# Antibody Fv variants against an AsnC family transcriptional regulator

Target sequence: MVRAYVLITATAGKALEVVERLRSSPGVIHADAITGEYDVIAEVEAEDIAGIGRLVVERVQSNGVLKTITCLAVQ

Starting Fv: VH: QVQLVQSGAEVKKPGASVKVSCKGSGYTSTLVFIHWVRQAPGQRLEWIGEIATKNGNTKYNQKFKGRVTLTVDISASTAYMELSSLRSEDTAVYYCARFDIGRLEEIWGQGTLVTVSS VL: DVVMTQSPLSLPVTPGEPASISCRSSQSVQNSNGNNFLNWYLQKPGQSPQLLIYGASNRASGVPDRFSGSGSGTDFTLKISRVEAEDVGVYYCMQYFDGPYTFGQGTKVEIK

The two are predicted to dock like this:
């Protein structure tokens, strides 16, 4: 299993809607609205790095998301 | 090659419930989900909801909120859709479809006709 | 909900001729990276739907290269370069950008 944290810039006013959607998504362990430079953080998992990439494109980056940065967990 | 096998056709009276099964494989994967779609006679396909097979997380079409429950039995490799408080307009063919995000691969069950009549 | 509108709803064709099906969404289904959250399906007579095109333009595994998808944002097209007898059925577009996921009305392709 590979884990990653995805930092998300949400569309204005959509951060909580994005959190709700992500909490019901396959491959998403946790999602929270956060303060600071980004609006949402998600912890995600997949069998490999390519799976992380596909999960981000297919599920994370749909409506309400402007930008993502994926940070692989090094443990 | 994986194929989804759905339970057989059902005839129900208004007010009853129906539970359709969808037997498959790969349900232990974190990147697999089952979505449920129905097609009333002569009508377009209509999305009911989806379930992430490993963790059981669900998302429903608000149209069906309160009447539909999606579940997965991992040990039986089977997903279920239960629809309650049936009415005649629920008469349709109900499909399950397995999407594997990791492979960008989608396969469909054969469909289950549910008929609701007095 | 995002409304998907297909045209034409009925498309009689002669084998060997091209076919083109339009799908329009009531809201953009394209994200800020340019990815389009739109699929095309074929439902052959008496069968379950099958995925033809994902992400607006990518052919699913095993789909012949006579099928192609194009478009972005709100306007999408499925083309069949030369229709074969096995291509008859109902074609649906579907968006998966915003929940609930929604389908077009379908386009029935049949041999005339």
């Amino acid at each position: 299993m590979v884990r990653a944290y995805v930092l998300i810039t949400a569309t204005a006013g959509k951060a909580l809607e994005v959190v709700e959607r992500l909490r019901s998504s396959p491959g998403v362990i946790h999602a929270d609205a956060i303060t600071g430079e980004y609006d949402v953080i998600a912890e995600v998992e997949a069998e490999d790095i390519a799976g992380i990439g596909r999960l981000v494109v297919e599920r994370v980056q749909s409506n309400g998301v402007l930008k993502t940065i994926t940070c692989l967990a090094v443990q | 090659q994986v194929q989804l096998v759905q339970s057989g056709a059902e005839v129900k009276k208004p007010g009853a419930s129906v539970k359709v099964s969808c037997k498959g494989s790969g349900y232990t994967s974190t990147l697999v989900f089952i979505h449920w779609v129905r097609q009333a006679p002569g009508q377009r396909l209509e999305w009911i909801g989806e379930i992430a097979t490993k963790n059981g997380n669900t998302k429903y079409n608000q149209k069906f909120k309160g009447r539909v429950t999606l579940t997965v039995d991992i040990s039986a490799s089977t997903a279920y859709m239960e629809l309650s408080s049936l009415r005649s307009e629920d008469t349709a063919v109900y499909y399950c479809a397995r999407f594997d995000i990791g492979r960008l691969e989608e396969i469909w069950g054969q469909g289950t006709l549910v008929t609701v009549s007095s | 909900d995002v409304v998907m509108t297909q045209s034409p709803l009925s498309l009689p064709v002669t084998p060997g001729e091209p076919a083109s099906i339009s799908c329009r969404s009531s809201q953009s289904v394209q994200n800020s990276n340019g990815n389009n959250f739109l699929n095309w399906y074929l439902q052959k007579p008496g069968q379950s739907p099958q995925l033809l095109i994902y992400g607006a333009s990518n052919r699913a595994s095993g789909v012949p290269d006579r099928f192609s998808g194009s478009g972005s944002g709100t306007d999408f097209t499925l083309k069949i370069s030369r229709v074969e007898a096995e291509d008859v059925g109902v074609y649906y577009c579907m968006q998966y950008f915003d929940g609930p996921y929604t389908f077009g009305q379908g386009t029935k392709v049949e041999i005339k």

The site on this AsnC family transcriptional regulator comprised the helix from Gly51 to Gln61, the following stretch from Ser62 to Leu66, and patches around Pro26 and Ala46. The heavy chain met those patches and much of the helix, while the light chain covered Gln61 onward.

Binder residues carry the prefix H: or L:, and unprefixed residues belong to the target. Numbering is sequential along each chain. Each trial was compared with the baseline, the best design up to that point. All structures, and all judgments of whether a mutation strengthened, weakened or maintained binding, were computed rather than measured.

## Trial 1: H:Ser29→Arg + L:Asn33→His

Predicted binding under H:Ser29→Arg + L:Asn33→His was impaired. H:Ser29 in CDR-H1 had only grazed Glu47, whereas L:Asn33 in CDR-L1 had hydrogen-bonded to Gln61. The variant could not be placed reliably, so neither mutation could be singled out, and the starting design remained the baseline.

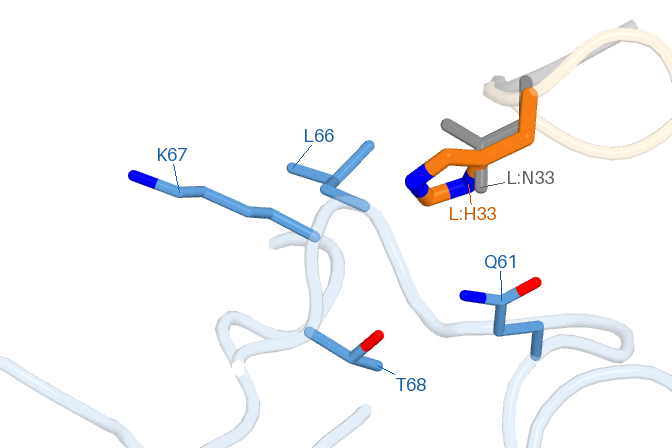
L:Asn33→His, with the old side chain gray, the new one orange, and target Gln61, Leu66, Lys67 and Thr68 blue. Here and below, any dashes link polar atoms that lie close in one sampled model; a bond that most other predictions lack is treated as absent in the text.

## Trial 2: L:Asn31→Ile

Following L:Asn31→Ile, the Fv was predicted to bind far more weakly. This CDR-L1 asparagine had hydrogen-bonded to the Gln61 backbone. No dependable pose emerged, but a branched, nonpolar side chain may fit poorly so close to the target's main chain.

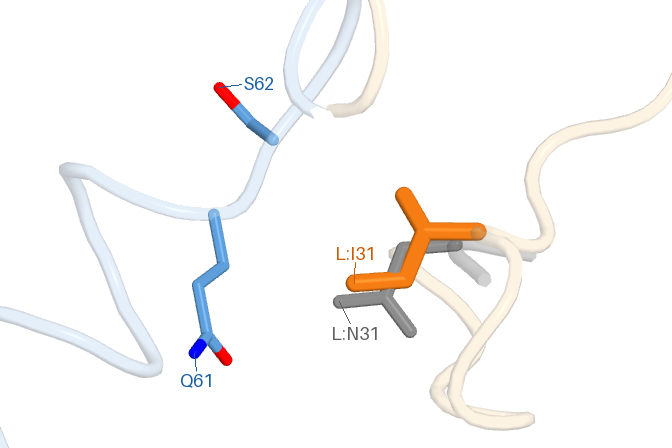
L:Asn31→Ile laid onto the baseline pose, beside Gln61 and Ser62.

## Trial 3: H:Leu31→Ser

Here H:Leu31→Ser sharply lowered computed binding. The CDR-H1 leucine had rested against Ala46, Gly51 and Leu55. Serine is probably too short and polar to cover that hydrophobic patch, although the variant's own contacts were uncertain.

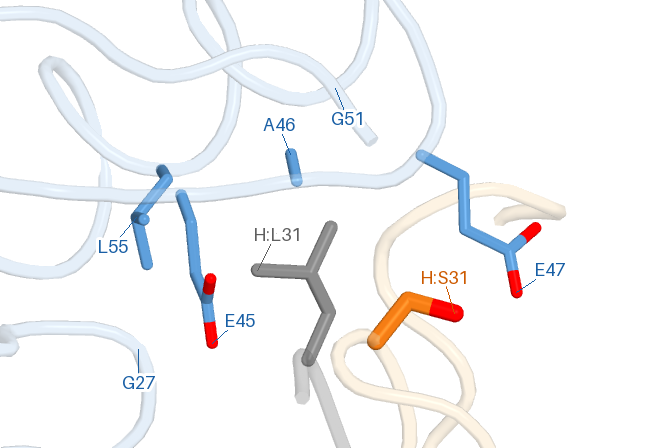
H:Leu31→Ser near Ala46, Gly51 and Leu55.

## Trial 4: L:Phe97→Ser + L:Tyr101→Asn

Against the baseline, L:Phe97→Ser + L:Tyr101→Asn lost heavily on predicted affinity. In CDR-L3, L:Phe97 had lain against Ser62 and Asn63 and shared a backbone hydrogen bond with Asn63, while L:Tyr101 had brushed Arg59. Removing both rings may have cost packing or loop support, but there was no trustworthy pose to check.

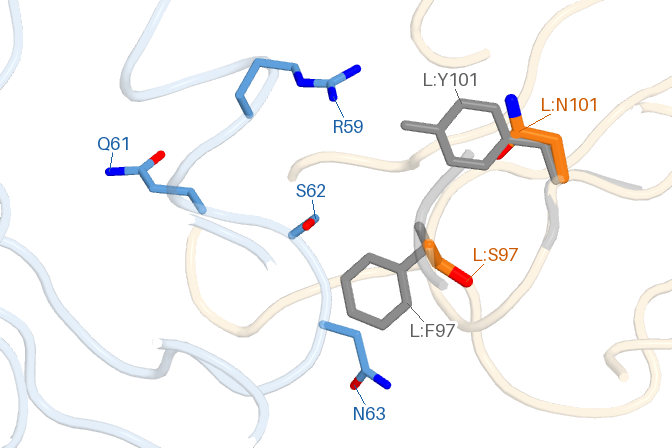
L:Phe97→Ser + L:Tyr101→Asn laid onto the baseline pose, near Arg59, Ser62 and Asn63.

## Trial 5: L:Asn31→His + L:Asn35→Phe

In the predictions, L:Asn31→His + L:Asn35→Phe appeared to compromise binding severely. L:Asn31 had bonded to the Gln61 backbone, and L:Asn35 had scarcely reached Val57 and Gln61. Crowding at L:31 would fit the isoleucine result, though the pose was unresolved and either mutation could have contributed.

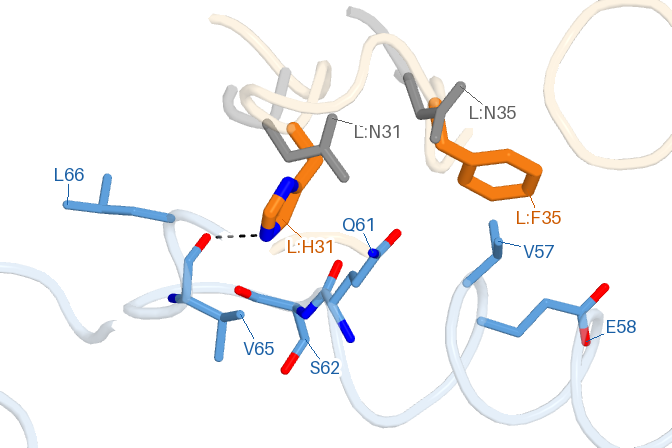
L:Asn31→His + L:Asn35→Phe near Val57, Gln61 and Ser62.

## Trial 6: L:Asn31→Leu

Modelled binding under L:Asn31→Leu was greatly impaired, and no reliable complex emerged. Leucine resembles asparagine in outline but carries methyl groups in place of the amide's oxygen and nitrogen. Nonpolar bulk again seemed unsuited to the Gln61 backbone.

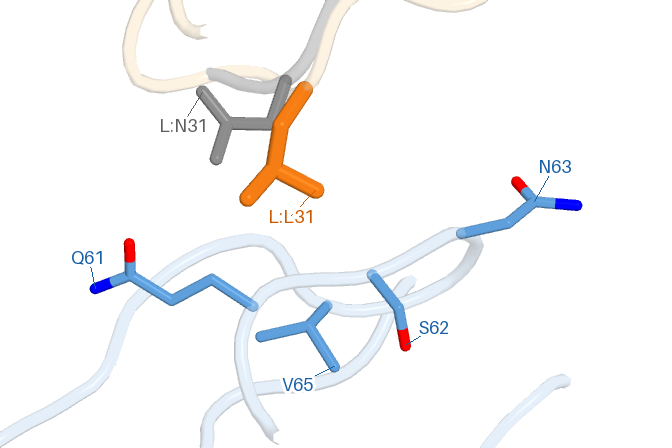
L:Asn31→Leu beside Gln61, Ser62, Asn63 and Val65.

## Trial 7: H:Phe33→Val

Following H:Phe33→Val, the Fv was predicted to bind more strongly. Both side chains at this CDR-H1 position packed against Pro26, so the contacts alone did not explain the gain. The smaller valine may have let the proline sit more comfortably. This variant became the baseline.

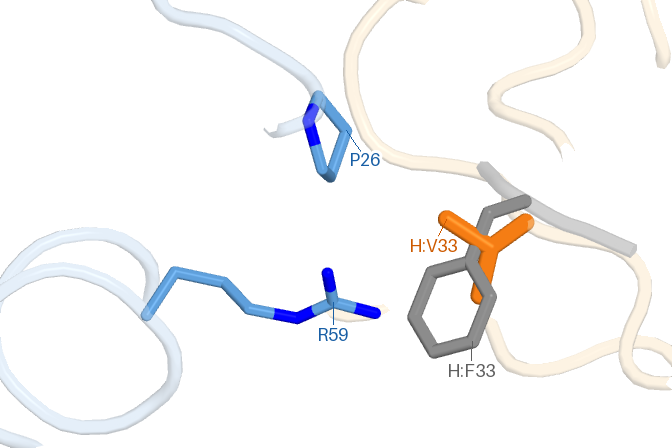
H:Phe33→Val with Pro26 and Arg59.

## Trial 8: H:Leu31→Trp

Here H:Leu31→Trp lowered predicted binding steeply and left the pose in doubt. Tryptophan is hydrophobic, but probably too large for the space leucine occupied against Ala46, Gly51 and Leu55. Taken with serine, it suggested that size mattered in both directions.

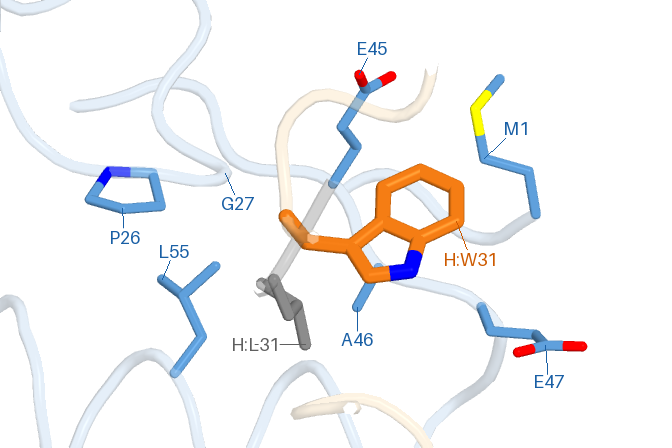
H:Leu31→Trp near Pro26, Ala46 and Leu55.

## Trial 9: H:Thr58→Ala + H:Phe99→His

Against the baseline, H:Thr58→Ala + H:Phe99→His won by a wide margin on predicted affinity. In CDR-H3, phenylalanine had hardly met Glu58, whereas histidine packed against it and formed a hydrogen bond, as suits a ring NH near a carboxylate. H:58 in CDR-H2 only skimmed Ser24 before and after.

The gain came despite lost hydrogen bonds from H:Thr30 to Gly27 and from L:Tyr96 to Glu58, and lost packing of H:Ile101 against Pro26. Histidine offered a plausible explanation, but its effect was not isolated. Both mutations entered the baseline.

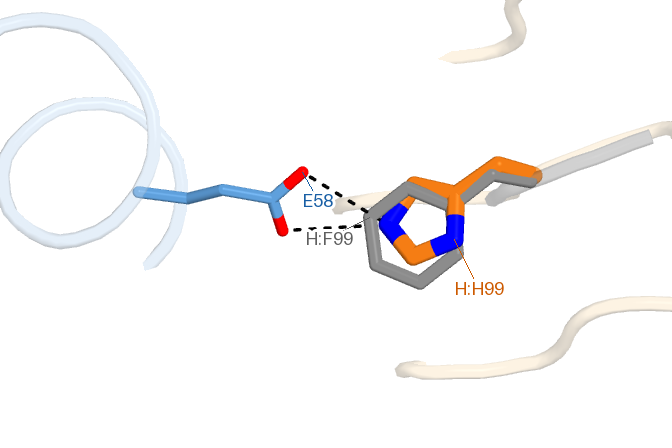
H:Phe99→His beside Glu58.

## Trial 10: H:Ala58→Ser + L:Asn31→Gly

As computed, H:Ala58→Ser + L:Asn31→Gly appeared roughly neutral, and the baseline was kept. H:58 still only grazed Ser24. Glycine gave up the bond to Gln61, but L:Asn33 gained packing there, and H:Asn57 and L:Ser32 gained hydrogen bonds to the backbones of Ser25 and Val65, respectively. The L:Asn31 bond thus seemed replaceable, pointing to poorly fitting side chains as the earlier problem.

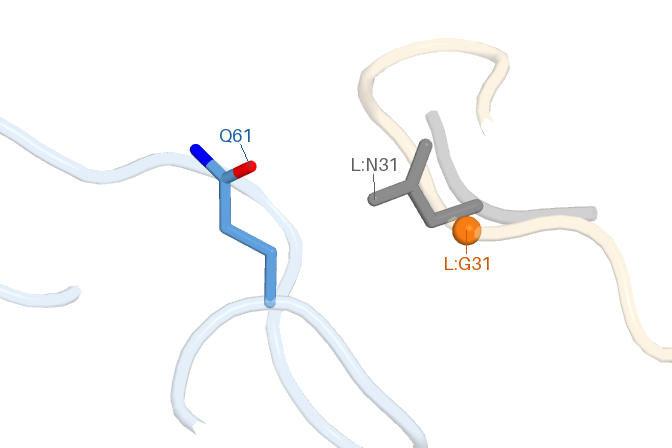
L:Asn31→Gly beside Gln61.

## Trial 11: H:Leu31→His + L:Ser32→Ile

Expected binding under H:Leu31→His + L:Ser32→Ile was impaired. Histidine kept Ala46 and hydrogen-bonded to the Glu45 backbone, but lost Gly51 and Leu55, and the contacts of neighbouring H:Thr30 shifted. Isoleucine in CDR-L1 still touched Leu66 but lacked serine's bond to its backbone. Either loss could have mattered.

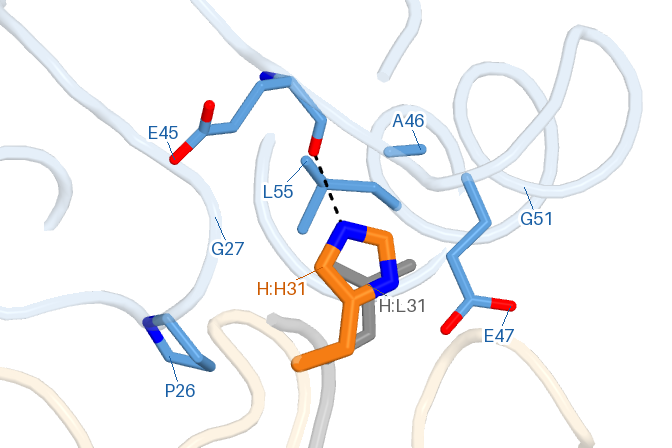
H:Leu31→His near Glu45, Ala46, Gly51 and Leu55.

## Trial 12: H:Ile101→Leu + L:Asn33→Phe

Following H:Ile101→Leu + L:Asn33→Phe, the Fv was predicted to bind about as strongly as before. In CDR-H3, leucine retained isoleucine's packing with Glu58 and Arg59 but not with Arg54 or Leu55, and H:His99 lost hold of Glu58. Phenylalanine traded a hydrogen bond to Gln61 for packing across Gln61, Val65, Leu66 and Lys67. Gains and losses may have cancelled, and neither mutation was kept.

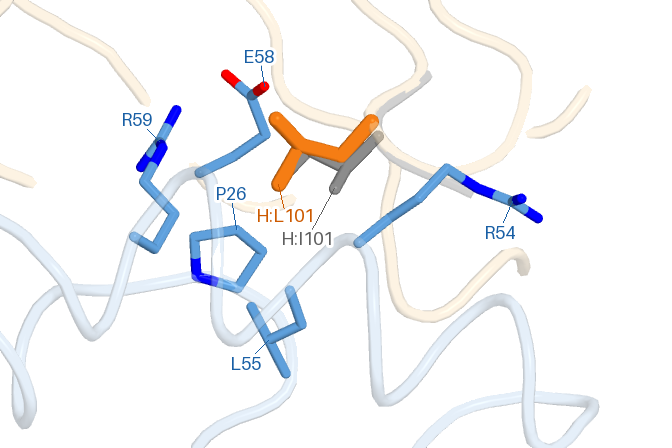
H:Ile101→Leu with Arg54, Leu55, Glu58 and Arg59.

## Trial 13: H:His99→Thr + L:Tyr101→Pro

Here H:His99→Thr + L:Tyr101→Pro lowered modelled binding. Neither new residue made a stable target contact, so histidine's bond and packing with Glu58 disappeared, along with tyrosine's faint touch on Arg59. L:Tyr96 regained its bond to Glu58, while H:Ile101 lost Leu55. The result fitted a useful role for histidine, though proline may also have distorted CDR-L3.

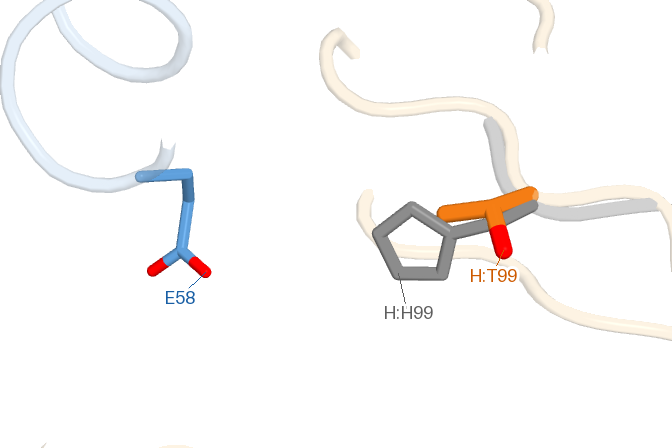
H:His99→Thr beside Glu58.

## Trial 14: H:Leu31→Lys + H:Ile101→Tyr

Against the baseline, H:Leu31→Lys + H:Ile101→Tyr lost badly on computed affinity. Both original residues had packed against Leu55, and the variant had no credible pose. A charge on the hydrophobic patch, a large ring against the helix, or both could have been responsible.

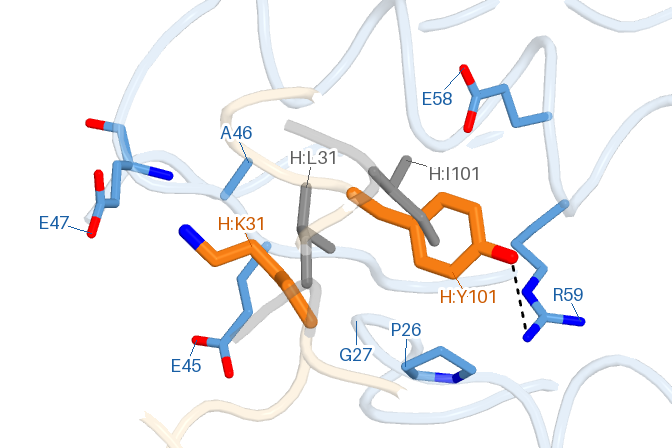
H:Leu31→Lys + H:Ile101→Tyr near Ala46, Glu58 and Arg59.

## Trial 15: H:Glu50→Tyr

In the modelling, H:Glu50→Tyr appeared to compromise binding greatly. The CDR-H2 glutamate had formed a salt bridge with Arg59, whereas tyrosine made only glancing contact with Ser24, Ser25 and Arg59. H:Lys59 also lost its contacts with Ser24 and Ser25. The acid may have helped that lysine sit near the target's like-charged arginine.

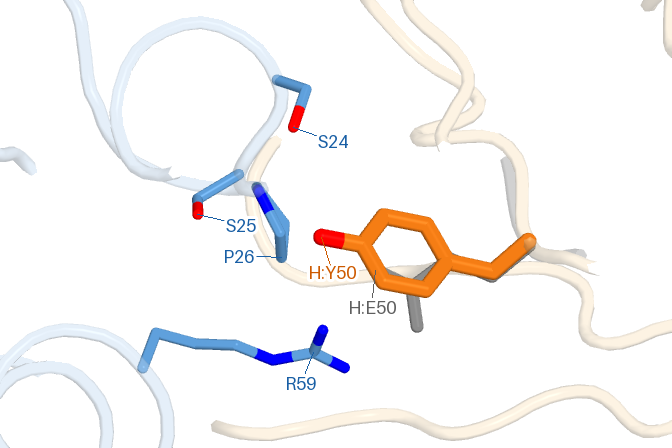
H:Glu50→Tyr with Ser24, Ser25, Pro26 and Arg59.

## Trial 16: H:Ile101→Gln

Predicted binding under H:Ile101→Gln was severely impaired. Glutamine touched Pro26 and Arg59 and hydrogen-bonded to the latter, but abandoned Arg54, Leu55 and Glu58. New polar contacts elsewhere, including a salt bridge from H:Arg103 to Glu47, did not compensate. Nonpolar packing along the helix seemed to be worth more.

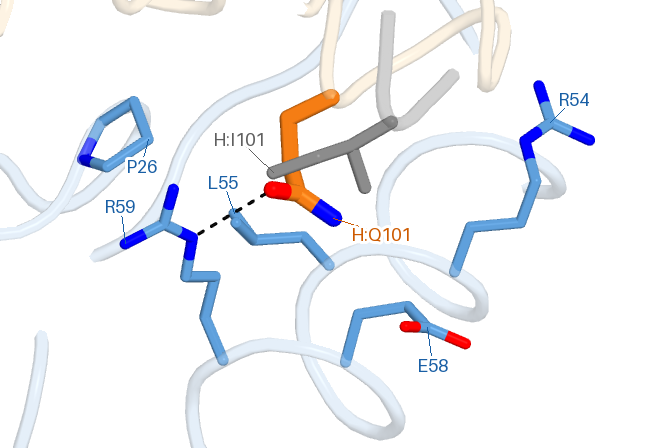
H:Ile101→Gln with Pro26, Arg54, Leu55, Glu58 and Arg59.

## Trial 17: L:Phe97→Asn

Following L:Phe97→Asn, the Fv was expected to bind more weakly. Asparagine preserved the Asn63 contacts and added a hydrogen bond to that residue's backbone, but no longer covered Ser62. The broad aromatic surface probably contributed more than the extra bond.

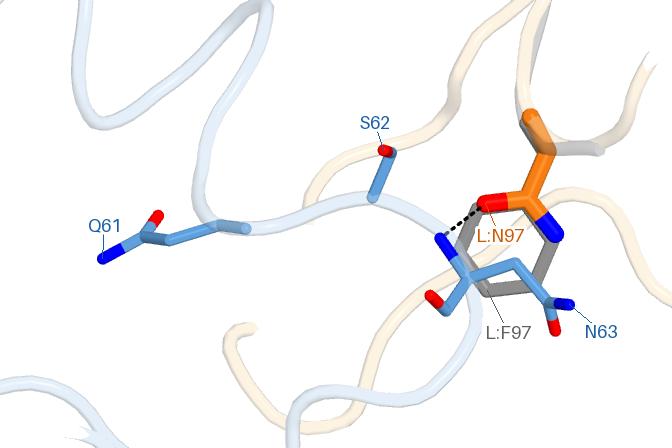
L:Phe97→Asn beside Gln61, Ser62 and Asn63.

## Trial 18: L:Ser32→Asn + L:Asn35→Tyr

Here L:Ser32→Asn + L:Asn35→Tyr raised predicted binding. L:Asn32 packed against Leu66 and bonded to its backbone, as serine had. L:Tyr35 settled against Val57, which asparagine had scarcely reached. That hydrophobic contact may explain the gain, although the mutations were not tested separately. Both were carried forward.

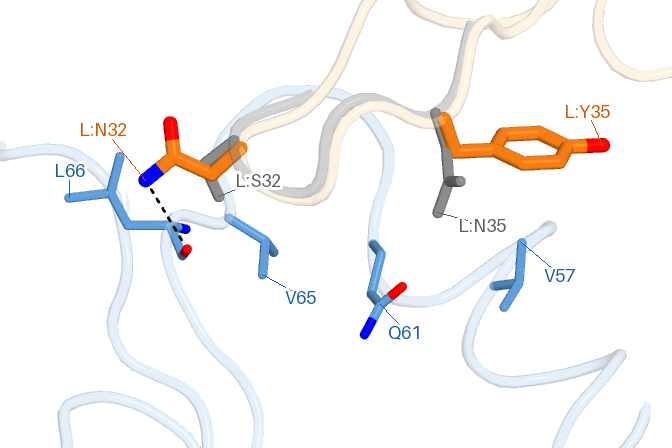
L:Ser32→Asn + L:Asn35→Tyr with Val57, Gln61, Val65 and Leu66.

## H:Phe33→Val + H:Thr58→Ala + H:Phe99→His + L:Ser32→Asn + L:Asn35→Tyr

The trial 18 variant, carrying these five mutations, was the best overall. Its predicted binding was far better than that of the starting Fv, and its interface was modelled with confidence.

Final Fv: VH: QVQLVQSGAEVKKPGASVKVSCKGSGYTSTLVVIHWVRQAPGQRLEWIGEIATKNGNAKYNQKFKGRVTLTVDISASTAYMELSSLRSEDTAVYYCARHDIGRLEEIWGQGTLVTVSS VL: DVVMTQSPLSLPVTPGEPASISCRSSQSVQNNNGYNFLNWYLQKPGQSPQLLIYGASNRASGVPDRFSGSGSGTDFTLKISRVEAEDVGVYYCMQYFDGPYTFGQGTKVEIK

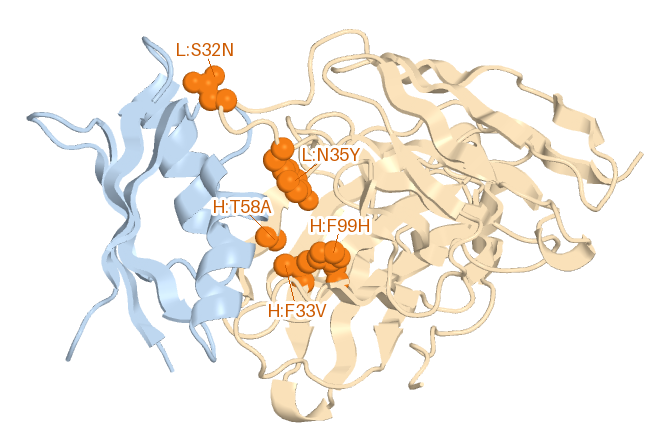
The final complex, with the target pale blue, the binder pale orange and side chains that differ from the start as orange spheres.

## What the target wants from a binder

Along the target helix, the predictions favored medium-sized aliphatic residues: leucine at H:31 against Ala46, Gly51 and Leu55, and isoleucine at H:101, where leucine tied in a paired change. They also favored partners for the helix's charges, with H:Glu50 opposite Arg59 and, on evidence from paired mutations, H:His99 opposite Glu58. Against Pro26, compact valine at H:33 was preferred to phenylalanine.

In the light chain, they favored an aromatic ring at L:97 over Ser62 and Asn63, and asparagine at L:31, where glycine was tolerated in a paired change. A small hydrogen-bonding residue at L:32 and tyrosine at L:35 did well together against Leu66 and Val57.

The predictions argued against nonpolar bulk at L:31, polar or oversized residues at H:31, and breaking the Arg59 salt bridge. They also disfavored trading packing at H:101 or L:97 for additional hydrogen bonds.